# Minibinder mutations against a DUF1642 domain-containing protein

Target, DUF1642 domain-containing protein: MAEKKNNATKSDVAAAQAAQKIPKAEKKPLDKFGKKEVFKASDKVEYTFQFPGTRAAQAILDESKNGYGVIVDSVYYERIMKDVIVEPLGLDLDYWDEHEGYREVMNAADNFLGGLLN

Starting binder: NIILLIIVIIIIKDFIEDSIKYLKEFREERKKVGEDKLKELQWKYKRKASYALNKQFEKVDILFENSDDKELKKFAVKSLQEIFKIFEEIVDQ

All structures and outcomes here are computed predictions, not experimental measurements.

## Helix 2 and the target's Y68 loop

Step 1 is F57W, in binder helix 2, and the prediction is a loss in affinity relative to the starting design. F57 lies against target loop residues Y68 and V70, whereas the model cannot place the tryptophan variant reliably. The larger ring may fit this surface poorly, and the starting design remains the parent.

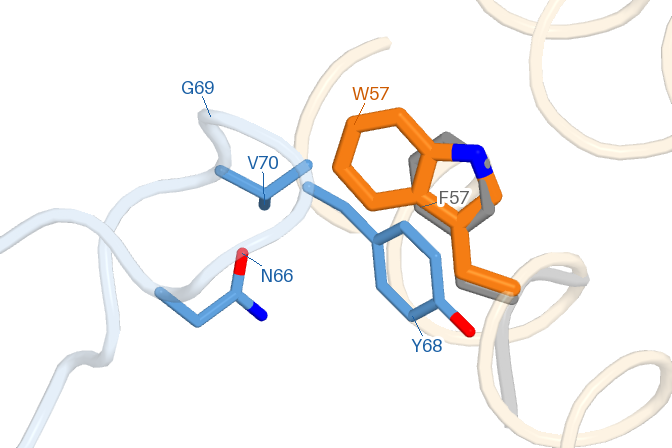
F57W laid onto the parent's pose near target N66, Y68, G69 and V70, with the old side chain gray, the new one orange and target residues blue. Each close-up shows one of several predicted models, with close polar atoms joined by dashes; the text counts only contacts that most of the models share.

In step 2, bearing D61L further along helix 2, the binder is predicted to bind less strongly. Binder D61 rests against target Y68 and hydrogen bonds to it. Leucine's side chain cannot make that bond, which may be why the variant has no dependable binding arrangement. D61 stays.

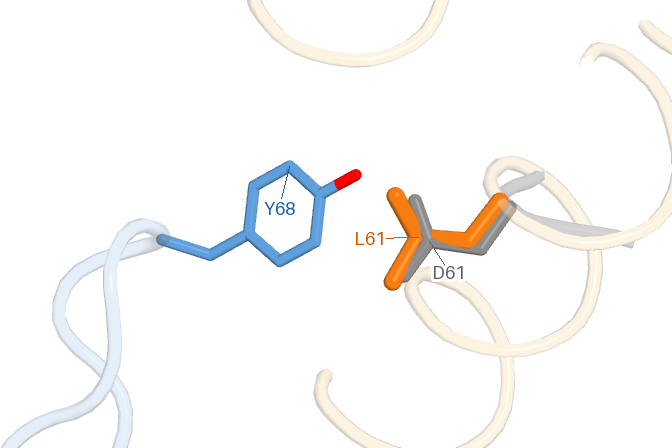
D61L laid onto the parent's pose beside target Y68.

## The N-terminal half of helix 2

Step 3 is E40R, which per the model probably enhances recognition of the target. Binder E40 only grazes target N111 and G115. Arginine forms a salt bridge with target E37, lies against N111 and hydrogen bonds to it through the backbone. A long, positive side chain seems well suited to reaching that acidic neighbor, and this variant becomes the parent.

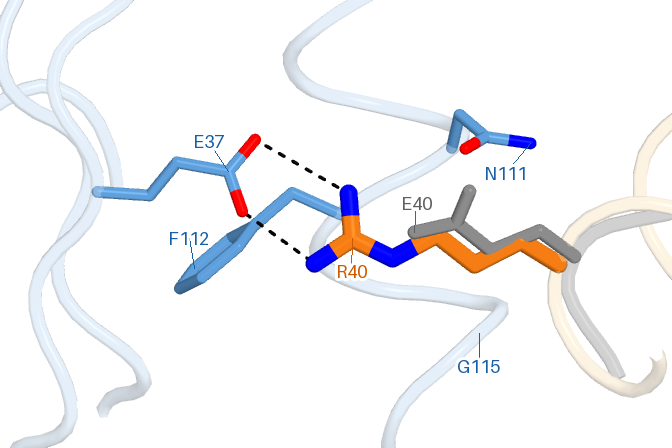
E40R with target E37, N111, F112 and G115.

Step 4, R40Q, is predicted to bind worse than the new parent. Glutamine gives up the salt bridge to target E37 and merely brushes N111 and G115, much as glutamate did. This suggests that arginine offers more than the removal of a negative charge, so R40 is kept.

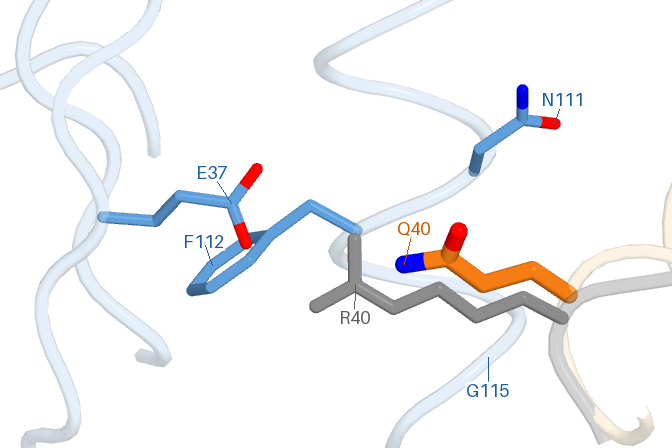
R40Q with target E37, N111, F112 and G115.

In step 5, it would seem that E35D leaves predicted affinity about where it was. Neither acid at this helix 2 position makes a lasting contact with the target, so shortening the side chain has little to disturb. The parent keeps E35.

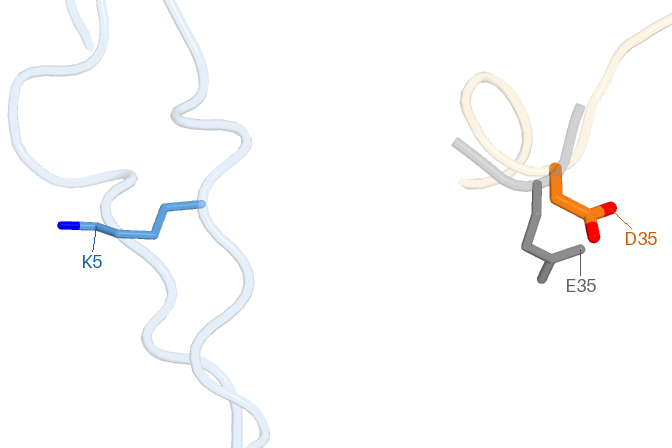
E35D with target K5.

Step 6 is W43S, and the model predicts a large loss in affinity. Binder W43 nestles against target L61, D110 and G114 and hydrogen bonds to D110, including its backbone. Glycine has no side chain, so G114 plausibly lets a broad ring sit close to the target helix. Serine cannot cover that surface, and the variant has no reliable pose. W43 stays.

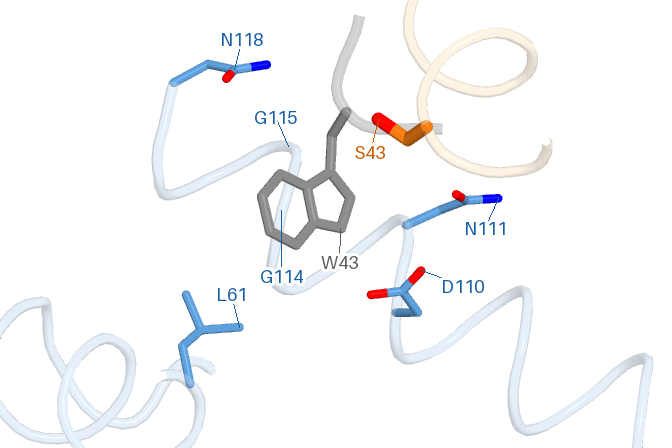
W43S with target L61, D110, N111, G114, G115 and N118.

## The central stretch of helix 2

After R47H in step 7, the binder is expected to show a large loss in affinity relative to the parent. Binder R47 runs along target I71, Y76 and D110 and forms salt bridges with D73 and D110. Histidine is shorter and mostly uncharged, so it probably cannot serve these acids. The variant's placement is uncertain, and R47 is retained.

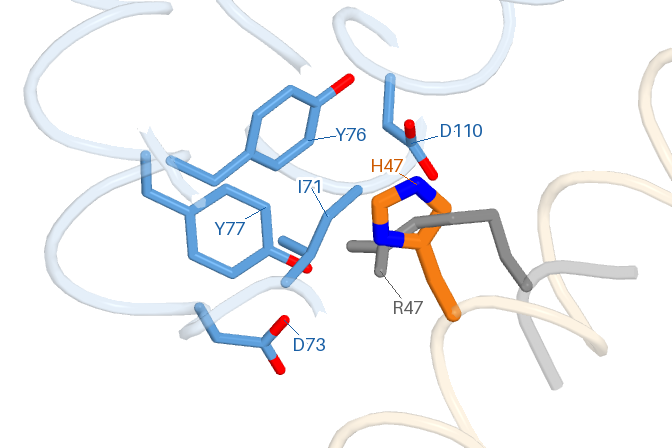
R47H with target I71, D73, Y76, Y77 and D110.

In step 8, with N54I, the binder is predicted to bind far less strongly. Binder N54 hydrogen bonds to target N66 while touching V70. Isoleucine might suit a valine neighbor, but it is branched and lacks the amide needed for that bond. The model finds no convincing pose, and N54 stays.

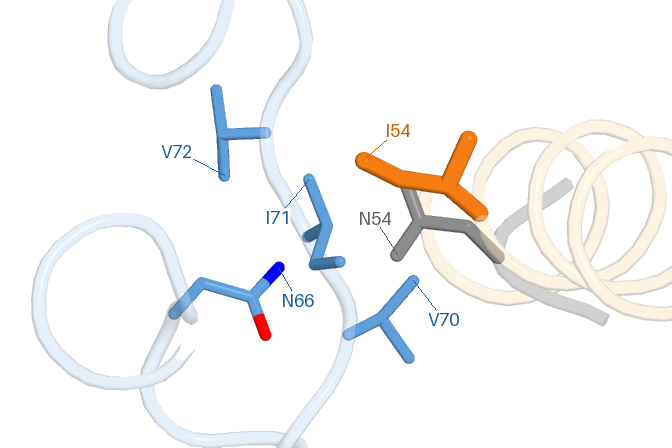
N54I with target N66, V70, I71 and V72.

Step 9 is K44Q, which per the model probably improves recognition. Binder K44 hardly reaches target N111, while glutamine settles against it. No new hydrogen bond appears, so a closer fit of the shorter, neutral side chain is a tentative explanation. K44Q joins E40R in the parent.

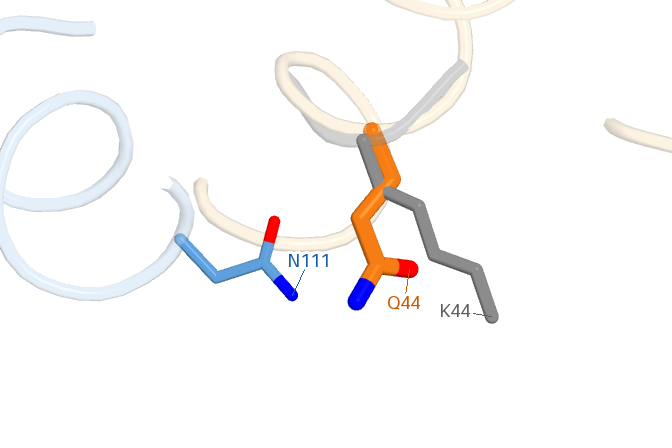
K44Q beside target N111.

Step 10, R47N, is predicted to bind far worse than the parent. Asparagine lacks both the charge for arginine's salt bridges to target D73 and D110 and the length to lie along I71 and Y76. As with histidine, no reliable pose emerges, suggesting that polarity alone is insufficient. R47 stays.

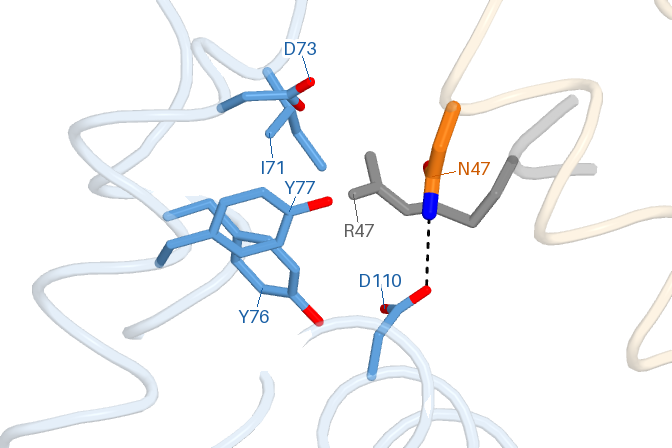
R47N with target I71, D73, Y76, Y77 and D110.

## Helix 3 and the contact face of helix 2

In step 11, Q81D in helix 3 appears to leave predicted affinity lower. In this parent, binder Q81 hydrogen bonds to the backbone of target Y68, while aspartate makes no steady contact. Shorter reach or the added negative charge could be responsible. Q81 is kept.

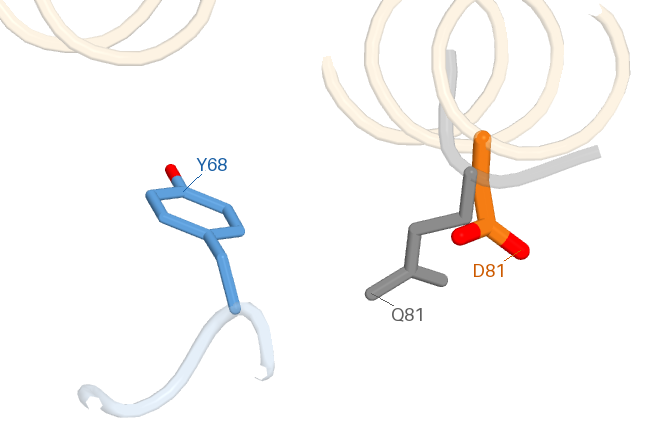
Q81D beside target Y68.

Step 12 is W43H in helix 2, with a large predicted loss in affinity. Histidine is aromatic and can donate a hydrogen bond, yet the model cannot settle on a pose. Its smaller ring probably cannot span target L61 and G114 while also bonding to D110 as tryptophan does. W43 remains.

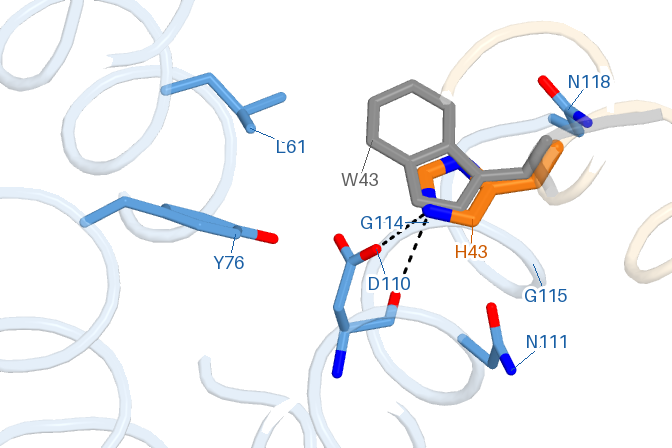
W43H with target L61, Y76, D110, N111, G114, G115 and N118.

After K73R in helix 3, step 13, the binder is expected to roughly match the parent in affinity. Both lysine and arginine only skim target Y68. The hydrogen bond from binder Q81 to the Y68 backbone also disappears at no evident cost, so that bond alone may not explain step 11. The parent keeps K73.

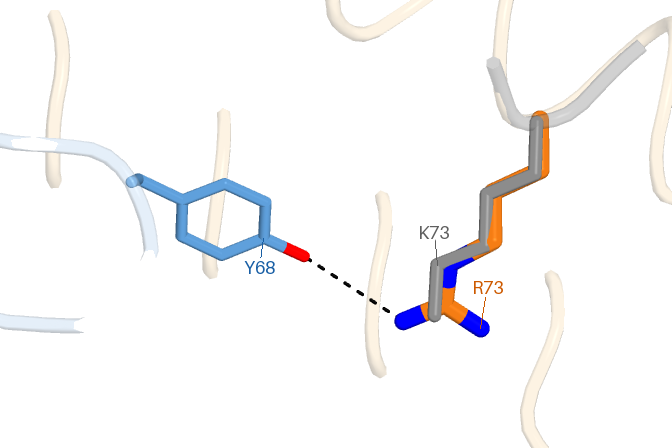
K73R beside target Y68.

In step 14, bearing Y51R in helix 2, the binder is predicted to bind more strongly. Binder Y51 makes only glancing contact with target D73. Arginine forms salt bridges with D73 and D110 and hydrogen bonds to target Y77, while binder W43 gains contact with I71. The acidic patch already engaged by R47 apparently welcomes another positive charge, and Y51R is carried forward.

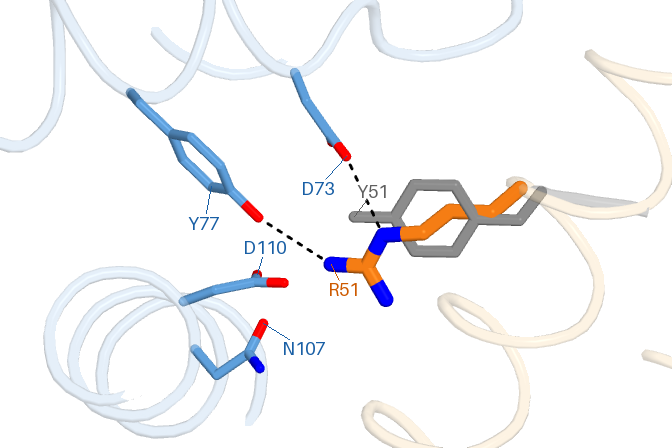
Y51R with target D73, Y77, N107 and D110.

Step 15 is F57A in helix 2, which per the model probably impairs recognition severely. The phenyl ring covers target Y68 and V70, whereas alanine keeps no steady hold on the target. Losing that hydrophobic contact is the likely cost, and F57 stays.

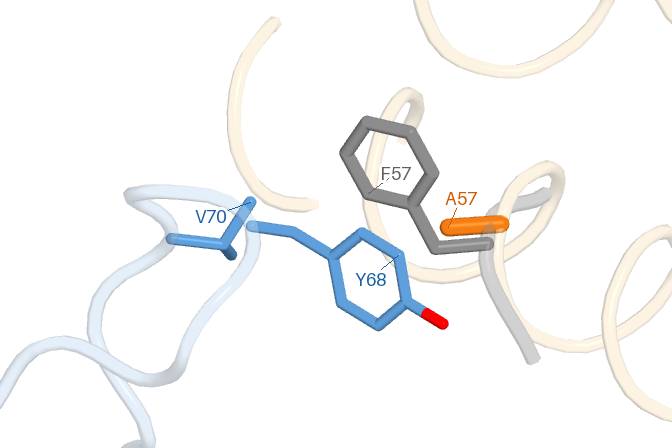
F57A with target Y68 and V70.

Step 16, W43L, is predicted to bind far worse than the parent. Here binder W43 contacts target L61, I71, D110, G114 and N118 and still hydrogen bonds to D110. Leucine is hydrophobic but has neither a broad ring nor a side-chain donor, and its variant cannot be placed reliably. Together with serine and histidine, this suggests a need for tryptophan's combination of size, flatness and hydrogen bonding. W43 is retained.

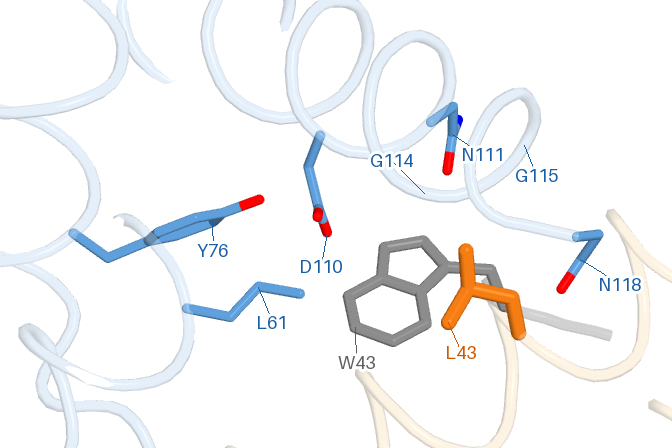
W43L with target L61, Y76, D110, N111, G114, G115 and N118.

## The binder's N terminus and the target's Y68 loop

In step 17, N1S seems to leave predicted affinity essentially unchanged. The position lies in a loop at the start of the binder, where neither asparagine nor serine holds a contact with the target. The parent keeps N1.

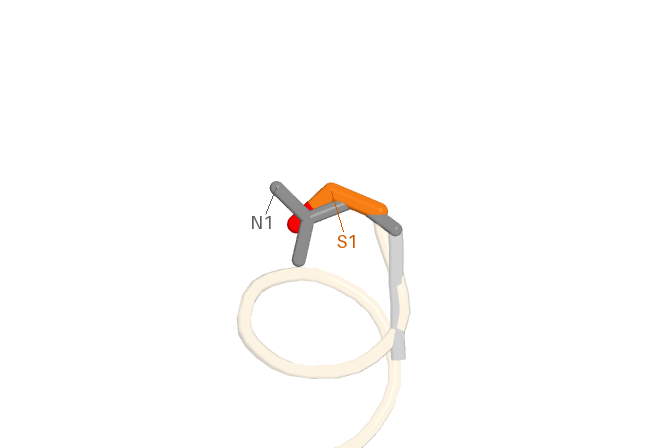
N1S, with no target residue close enough to be drawn.

Step 18 is Q81V in helix 3, and the prediction is a loss in affinity. In this parent, binder Q81 only brushes target Y68. Valine loses even that, and binder W43 loses its contact with I71. These small changes do not fully explain the result, though valine and aspartate are both shorter than glutamine and less favorable in helices. Q81 stays.

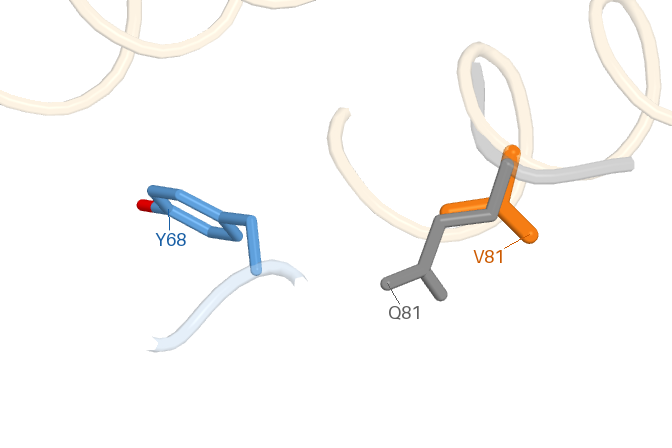
Q81V beside target Y68.

After F57W in step 19, now on a parent carrying R40, Q44 and R51, the binder is expected to show a large loss in affinity. Tryptophan lies against target Y68 and V70, as phenylalanine does. However, binder L53 loses contact with V70, N54 loses its hydrogen bond to N66, and W43 loses contact with I71. The bulkier ring may shift the helix enough to loosen these other contacts, so F57 is kept.

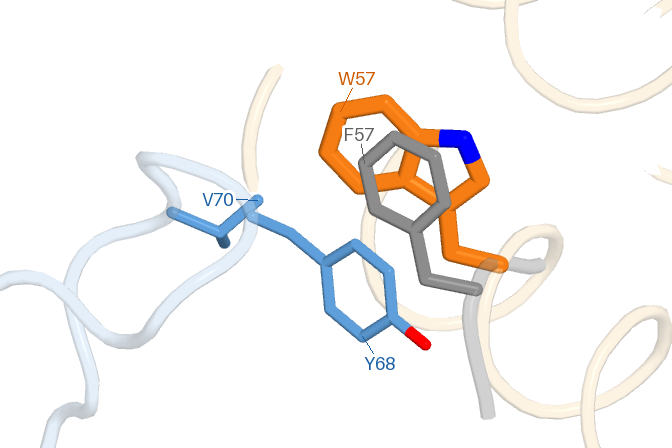
F57W with target Y68 and V70.

## What this target wants from a binder

The best design overall is the step 14 variant, carrying E40R, K44Q and Y51R. It has a confidently modelled interface and is predicted to bind far better than the starting design.

Final binder: NIILLIIVIIIIKDFIEDSIKYLKEFREERKKVGEDKLKRLQWQYKRKASRALNKQFEKVDILFENSDDKELKKFAVKSLQEIFKIFEEIVDQ

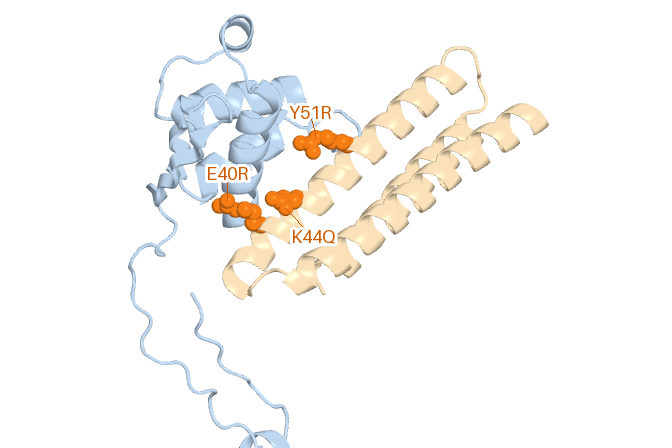
The final complex, with the target pale blue, the binder pale orange and side chains that differ from the start as orange spheres.

The predictions favor an interface carried by binder helix 2, anchored by tryptophan at 43 against target L61, I71, D110 and G114. They favor long, positive side chains facing the target's acids: arginine at 47 and 51 for D73 and D110, and at 40 for E37. At 44, glutamine is preferred to lysine beside target N111.

Along the target loop containing N66, Y68 and V70, the model favors phenylalanine at binder position 57, flanked by the hydrogen-bonding N54 and D61, with glutamine at 81 in helix 3. Binder K39, Q42 and K46 hydrogen bond to target N118, while L53 and V77 touch V70 and Y68 respectively, but none of those binder positions is tested by mutation.

The predictions argue against shrinking W43 or R47, removing the positive charge at 40, making N54 or D61 hydrophobic, shortening Q81, or trading F57 for a much smaller or a larger side chain. Conservative swaps at binder positions 1, 35 and 73 make little predicted difference. The modelled gains all come from helix 2 positions that initially only graze the target, where a new side chain adds contact while the established anchors stay in place.